The target was an antibiotic biosynthesis monooxygenase from *Novosphingobium*, or perhaps one domain of it.

Target sequence: MILVIGTFRIPPENLALALPLAERVVHATRAEDGCIAYSYAQDLLDPGLIHVSEKWRDRAALDAHFKTAHMQAWITERASLALHDRAIRVFESDEGVAV

The site combined a helical stretch (R59, L62, F66, then Q72 through A79) with strand residues V4, I88 and V90 and loop residues S80 and R86. It offered greasy patches around L62, F66, I75 and V90, bordered by positive charge at R59, R78 and R86 and by negative charge at E77.

The binder was a nanobody, numbered here sequentially along the chain, not by an antibody scheme.

Starting binder sequence: QVQLQESGGGLVQAGGSLRLSCAASGGTSSIFIMAWFRQAPGKAREFAAGINVEDGNTDYEDSVKGRFTISRDNAKNTMYLQMNSLKPEDTAVYYCAAIVPIRDRRGYPVDFDEYWGKGTQVTVSS

Computed backbone of the complex, before any changes:
């Protein structure tokens, strides 16, 4: 299992343009084979800080994700929106234990 | 590192056509996506068309679908935008962009660099 966890920032003046693009890629990614979980969330105290939480079955599923039309659209269309301070890490993990 | 040079902008009457070119140099083997953006007076820079360098998949903003065609000549590292049936609303500075993944040592993209051309003016008169 692959976990992708971290943050990136959207300048406040670009939130209105960026959030609909982000919503589209999240909706489409959740339907991919091998996508277990996929979420972008705004920080409660800082609306320009976006939390990223992803779970993938394996590395092959994550690699295939980057070749999808919806991921290409997201990467391309956001390019003028000055997304920055990306601090995202990839982990190999078991399923963990429910608490 | 990646350098982009646009050409082909100019003045054209409504209903006319233009072809924009973007020549890429420097580190071009690492380019994942090339794209055209446009910025009309008083507006934000907006996506117009994009092409994946490896598989040739294209994407278009809705207002240009059926009128604009993006293409790429791999041998020349040059991207084109064929713009047909031009409207006054298409008046903008058109920017070429190249998107390059930054990868960790496992090959996973961890970020993306964006490289921009200087822009070329397209003016569509009525």
């Amino acid at each position: 299992m692959i976990l992708v966890i971290g943050t990136f920032r959207i300048p406040p003046e670009n939130l209105a343009l960026a959030l609909p693009l982000a919503e589209r890629v999240v909706h489409a990614t959740r339907a991919e084979d091998g996508c277990i979980a996929y979420s972008y969330a705004q920080d409660l105290l800082d609306p320009g800080l976006i939390h990223v939480s992803e779970k993938w079955r394996d590395r092959a599923a994550l690699d295939a994700h980057f070749k999808t039309a919806h991921m290409q659209a997201w990467i391309t269309e956001r390019a003028s929106l000055a997304l920055h301070d990306r601090a995202i890490r990839v982990f190999e993990s078991d399923e963990g234990v429910a608490v | 590192q990646v350098q982009l040079q646009e050409s082909g902008g100019g003045l054209v009457q409504a209903g006319g056509s233009l072809r924009l070119s973007c020549a890429a140099s420097g580190g071009t083997s690492s380019i994942f996506i090339m794209a055209w953006f446009r910025q009309a007076p008083g507006k934000a820079r907006e996506f117009a068309a994009g092409i994946n360098v490896e598989d040739g998949n294209t994407d278009y903003e809705d207002s240009v679908k059926g009128r604009f065609t993006i293409s790429r000549d791999n041998a020349k590292n040059t991207m084109y935008l064929q713009m047909n049936s031009l409207k006054p609303e298409d008046t903008a500075v058109y920017y070429c962009a190249a998107i390059v993944p930054i990868r960790d040592r496992r090959g996973y993209p961890v970020d993306f660099d964006e490289y921009w051309g200087k822009g070329t003016q397209v003016t569509v008169s009525s």

Its long CDR3 did much of the work. Y108 lay against target R59, L62, F66 and V90, P109 sat on F66, and F112 covered F66 and I75. In CDR1, I33 rested on Q72 and T76, while N52 in CDR2 hydrogen-bonded to Q72. Framework residues F37, R45, F47 and W116 covered the edge from T76 to S80. Both the complexes and the verdicts on binding below were computed by models; nothing was measured.

Each round tested one or two substitutions on the running best, which at first was the starting design.

## Round 1: Y108F

Flagging Y108F — probably indistinguishable from the running best. Binder Y108, in CDR3, had touched target R59, L62, F66 and V90. The phenylalanine kept R59, L62 and V90 but lost its contact with F66. The two side chains differ only by a hydroxyl, so the aromatic ring probably supplied most of what mattered here. The starting design stayed the running best.

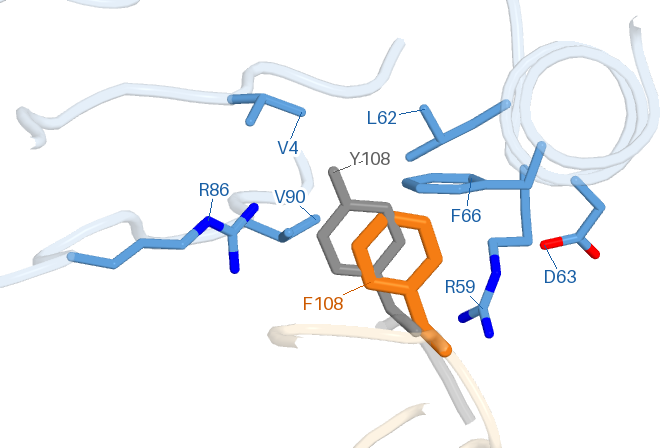
Close-up of Y108F, with the old binder side chain in gray, the new one in orange and target residues, including R59, L62, F66 and V90, in blue. Each close-up shows one of several predicted models, with close polar atoms joined by dashes; the text counts only contacts that most of the models share.

## Round 2: G107E

Basically, G107E pushed predicted binding downward. Binder G107, next to Y108 in CDR3, had only brushed target R59. A glutamate might have been expected to pair with that arginine, yet E107 made no lasting contact with the target. Elsewhere, binder F32 gained a contact with Q72, while Y108 lost V90. A plausible reason is that this spot favored glycine's small size over a bulkier side chain. The substitution was not carried forward.

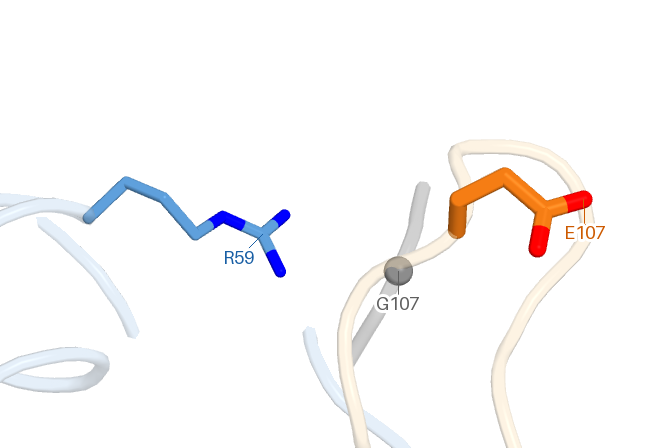
Close-up of G107E beside target R59.

## Round 3: F112W

Per the model, F112W probably left recognition of the target intact. Binder F112, in CDR3, covered target F66 and I75, and the tryptophan covered the same two residues. Nearby, Y108 picked up V4 and gave up R59. Both side chains are large, aromatic and largely nonpolar, which may be why the greasy patch accepted either one. With no predicted gain, F112 was retained.

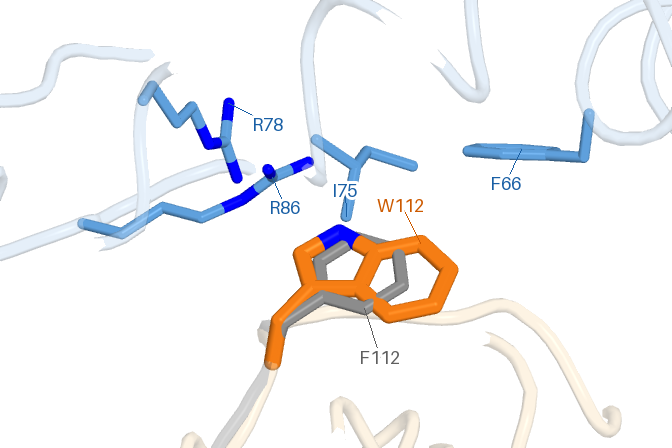
Close-up of F112W near target F66, I75, R78 and R86.

## Round 4: P109G

Flagging P109G — probably looser than the running best. Binder P109, in CDR3, had rested its ring on target F66. G109 has no side chain to do that, though its backbone formed a hydrogen bond to R59. There were other gains: F32 reached I75, and D111 formed a salt bridge with R78. Against them, Y108 lost L62 and V90, and the backbone of V110 lost its hydrogen bond to R86. The likeliest reason is the loss of nonpolar surface over F66 and its neighbors. P109 stayed.

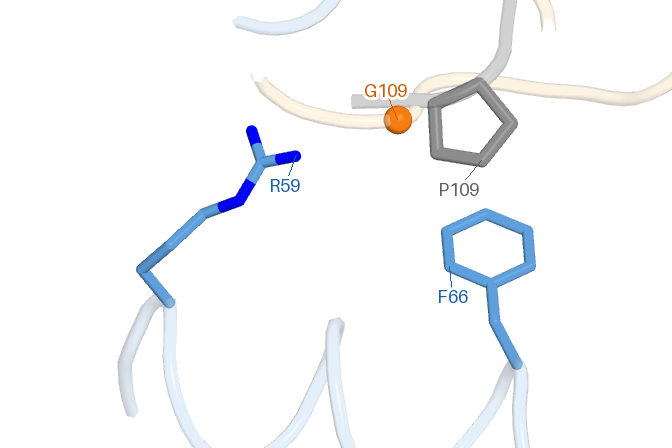
Close-up of P109G with target R59 and F66.

## Round 5: I33F and D111N

Basically, I33F with D111N pushed predicted binding downward, and by a large margin. Binder I33, in CDR1, had nestled against target Q72 and T76; D111, in CDR3, had lain against R86. The model could not place the altered binder reliably, so there were no new contacts to interpret. A larger ring at 33 may have been hard to fit, and N111 no longer carried a negative charge to set against R86, but the pair was tested together and the blame cannot be divided. Neither was kept.

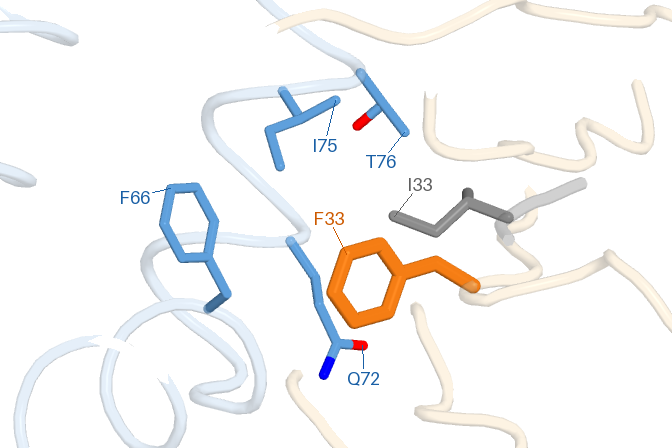
Close-up of I33F, one of this round's two substitutions, near target F66, Q72, I75 and T76.

## Round 6: F32L and G107F

Per the model, F32L with G107F probably impaired recognition of the target severely. Binder F32, in CDR1, had made marginal contact with target F66 and I75, and G107 had grazed R59. Again the model settled on no trustworthy arrangement. Bulk at 107 is a reasonable suspect, since glutamate had also fared poorly there, but F32L changed at the same time. The running best was still the starting design.

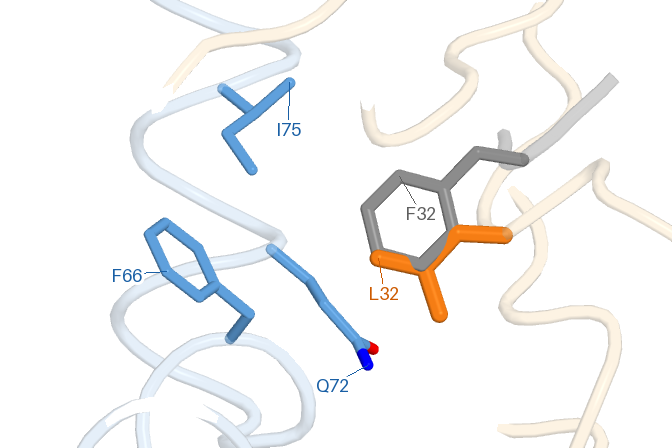
Close-up of F32L, one of this round's two substitutions, near target F66, Q72 and I75.

## Round 7: V110A

Flagging V110A — probably tighter than the running best. Binder V110, in CDR3, had met target R86 through a hydrogen bond from its backbone, and A110 kept that bond. The listed contact was therefore the same before and after, and does not explain the gain. Alanine's smaller side chain may simply have suited the loop better. V110A was carried forward, and the design containing it became the running best.

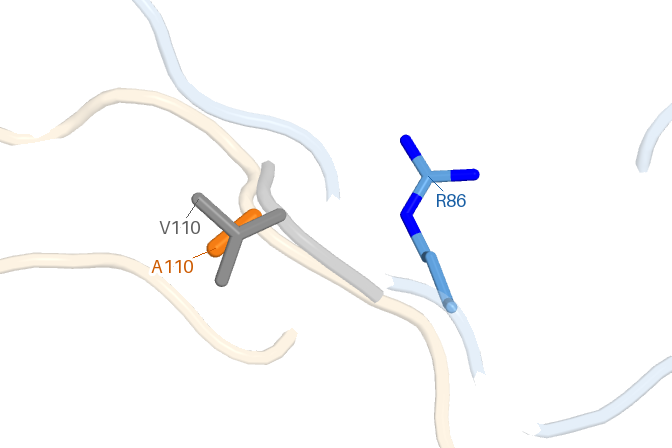
Close-up of V110A beside target R86.

## Round 8: I33Q and G107D

Basically, I33Q with G107D pushed predicted binding downward, again by a large margin. In the new running best, binder I33 touched target Q72, I75 and T76, while G107 still only skimmed R59. With both substitutions in place, the model gave no dependable pose. Swapping a greasy side chain for a polar one beside I75 probably cost something, but G107D could have contributed as much or more. Both original residues were retained.

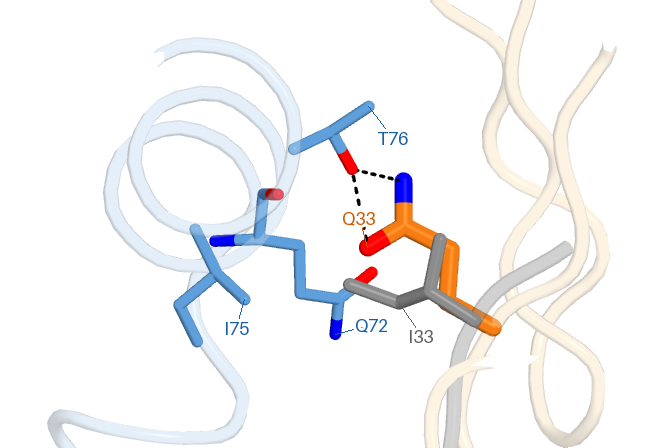
Close-up of I33Q, one of this round's two substitutions, near target Q72, I75 and T76.

## Round 9: N57I and R106T

Per the model, N57I with R106T probably enhanced recognition of the target. Binder N57, in CDR2, had hydrogen-bonded to target Q72; I57 only grazed that residue. Binder R106, in CDR3, had used its backbone to hydrogen-bond to R59 and its side chain to reach the backbone of V90. T106 kept the backbone bond to R59 and turned its side chain's hydrogen bond to R59 as well. Removing a positive charge near target R59 may have eased repulsion, but the two substitutions were never separated, so the gain belongs to the pair. Both were carried forward alongside V110A, giving a new running best.

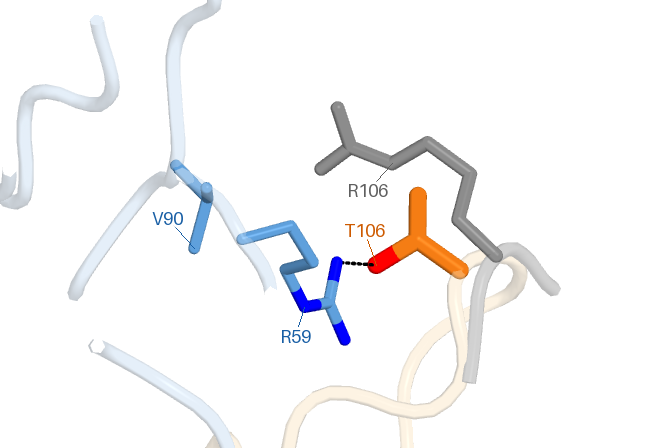
Close-up of R106T, one of this round's two substitutions, near target R59 and V90.

## Round 10: T106Y

Flagging T106Y — probably looser than the running best. Binder T106 had held target R59 with two hydrogen bonds, one from its backbone and one from its side chain. Y106 kept only the backbone bond. Tyrosine also has a hydroxyl, but on a much larger side chain, and here it made no such bond. Losing that polar contact is the simplest explanation. T106 stayed.

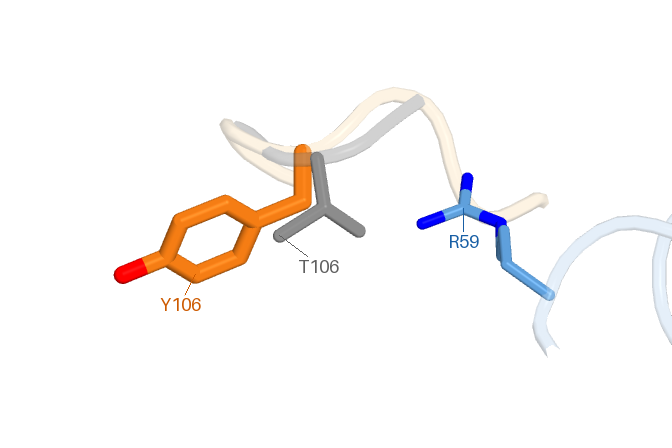
Close-up of T106Y beside target R59.

## Round 11: G107E

Basically, G107E pushed predicted binding downward on this newer background too. Binder G107 had lightly touched target R59, and E107 did no more than that. Its neighbor T106 lost both hydrogen bonds to R59, and I33 lost I75. As before, the opposite charges of E107 and R59 produced no salt bridge. The added bulk may have disturbed the short stretch of loop that T106 depended on. Glycine was retained.

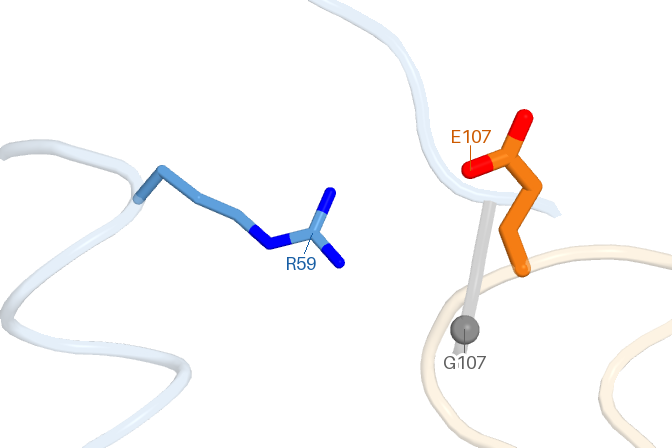
Close-up of G107E near target R59, with the old binder laid onto the new pose.

## Round 12: I33V

Per the model, I33V probably left recognition of the target intact. Binder I33 had touched target Q72, I75 and T76. V33, slightly smaller but still greasy, kept Q72 and T76 and let go of I75, which the neighboring F32 then contacted. That exchange may explain why the prediction hardly moved. I33 remained in the running best.

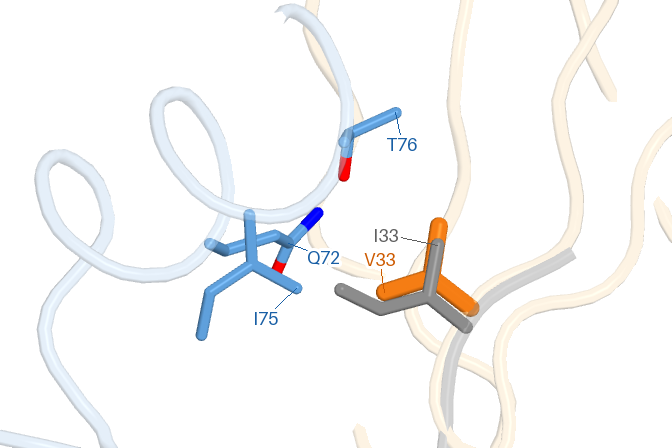
Close-up of I33V near target Q72, I75 and T76.

## Round 13: I51M

Flagging I51M — probably indistinguishable from the running best. Binder I51, in CDR2, had no lasting contact with the target, and neither did M51. Exchanging one nonpolar side chain for another away from the direct interface plausibly changed little. I51 was kept.

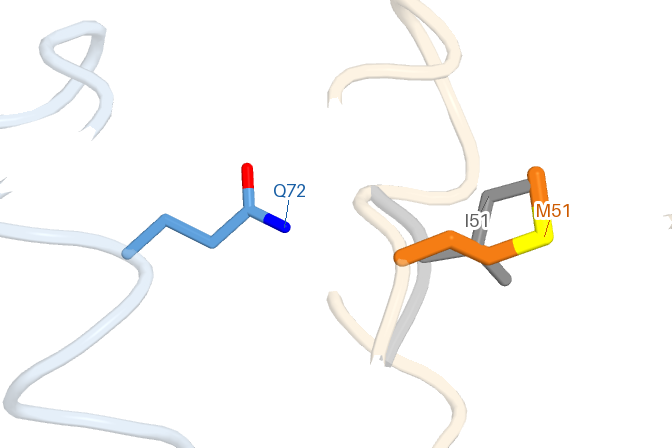
Close-up of I51M, with target Q72 the nearest residue drawn.

## Round 14: D104M

Basically, D104M pushed predicted binding downward, and sharply. Binder D104, in CDR3, did not steadily touch the target, and neither did M104. The losses appeared elsewhere: I33 let go of I75, and the side chain of T106 lost its hydrogen bond to R59. D104 lies between R103 and R105 in the binder's own sequence, so its negative charge may have helped steady the loop, though the contacts cannot prove it. The aspartate stayed.

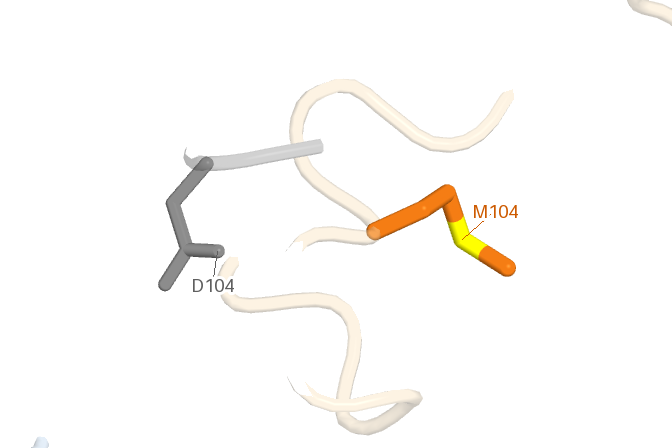
Close-up of D104M, with the old binder laid onto the new pose and no target residue close enough to be drawn.

## Round 15: D104G

Per the model, D104G probably impaired recognition of the target. Neither binder D104 nor G104 made a lasting target contact, and the only recorded change was that I33 lost I75. That is a thin explanation, because I33V had lost the same contact without a predicted penalty. What D104G shared with D104M was the loss of the aspartate's charge, which again may have mattered within the loop. D104 was retained.

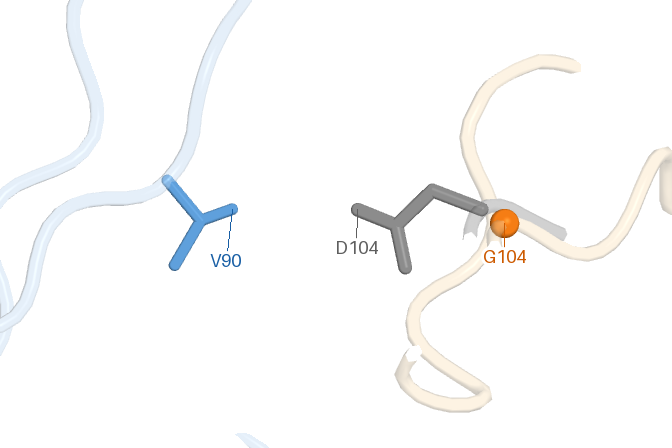
Close-up of D104G, with target V90 drawn.

## Round 16: Y108I

Flagging Y108I — probably far looser than the running best. Binder Y108 had been touching target L62, F66 and V90. I108 touched R59, L62 and V90, and D111 gained a salt bridge with R86, yet the prediction fell steeply. The contact with F66 cannot be the whole story, since Y108F had also lost it and held level on the earlier background. The clearer difference is that isoleucine has no aromatic ring. Y108 stayed.

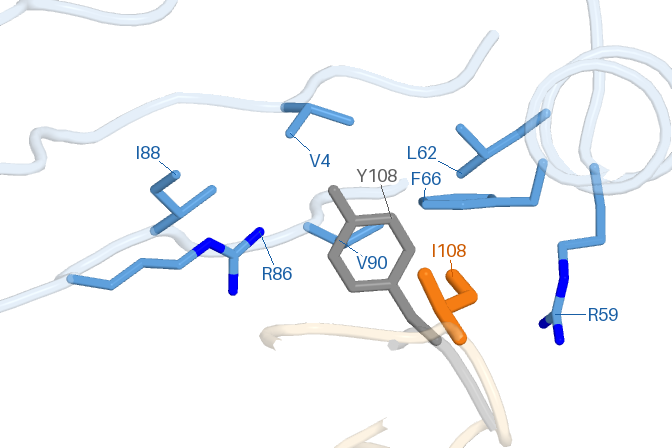
Close-up of Y108I near target residues including R59, L62, F66 and V90.

## The overall best

The overall best was the design from round 9, which carries N57I, R106T and V110A. It was predicted to bind far better than the starting design, and its modeled interface was a confident one.

Final binder sequence: QVQLQESGGGLVQAGGSLRLSCAASGGTSSIFIMAWFRQAPGKAREFAAGINVEDGITDYEDSVKGRFTISRDNAKNTMYLQMNSLKPEDTAVYYCAAIVPIRDRTGYPADFDEYWGKGTQVTVSS

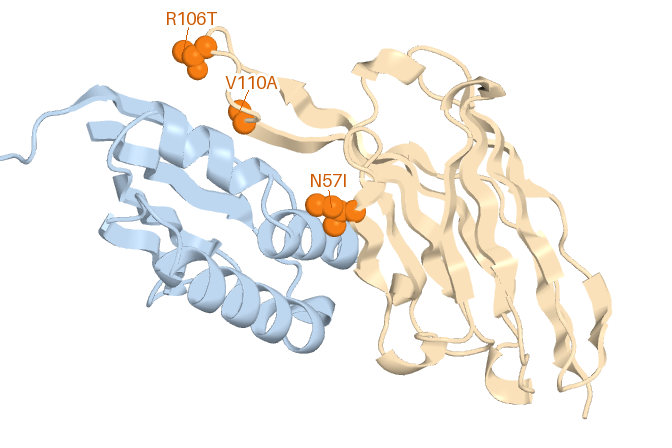
The whole final complex, with the target in pale blue, the binder in pale orange and the side chains that differ from the start as orange spheres.

## What this target wants from a binder

The predictions favor a CDR3 that covers the greasy patch around target L62, F66, I75 and V90. Binder position 108 needs an aromatic ring: tyrosine and phenylalanine ranked alike, while isoleucine fell far behind. Position 112 accepts either phenylalanine or tryptophan. Position 109 favors proline over glycine.

Beside target Q72, I75 and T76, binder position 33 suits a medium-sized greasy side chain, since isoleucine and valine ranked alike. Phenylalanine and glutamine appeared there only in pairs that failed badly, so the case against them is suggestive, not settled.

Near target R59, small residues look best. Threonine at 106 was favored over tyrosine, although its advantage over arginine was seen only together with N57I. Glycine at 107 is worth keeping: glutamate was predicted to be worse on two backgrounds, and phenylalanine and aspartate appeared only in failed pairs. A negative charge placed near an arginine is no guarantee of a salt bridge.

At position 110, alanine was favored over valine while the backbone bond to target R86 stayed in place. Finally, residues that never touch the target still deserve care. Replacing D104 with either methionine or glycine was predicted to hurt, whereas I51M changed little.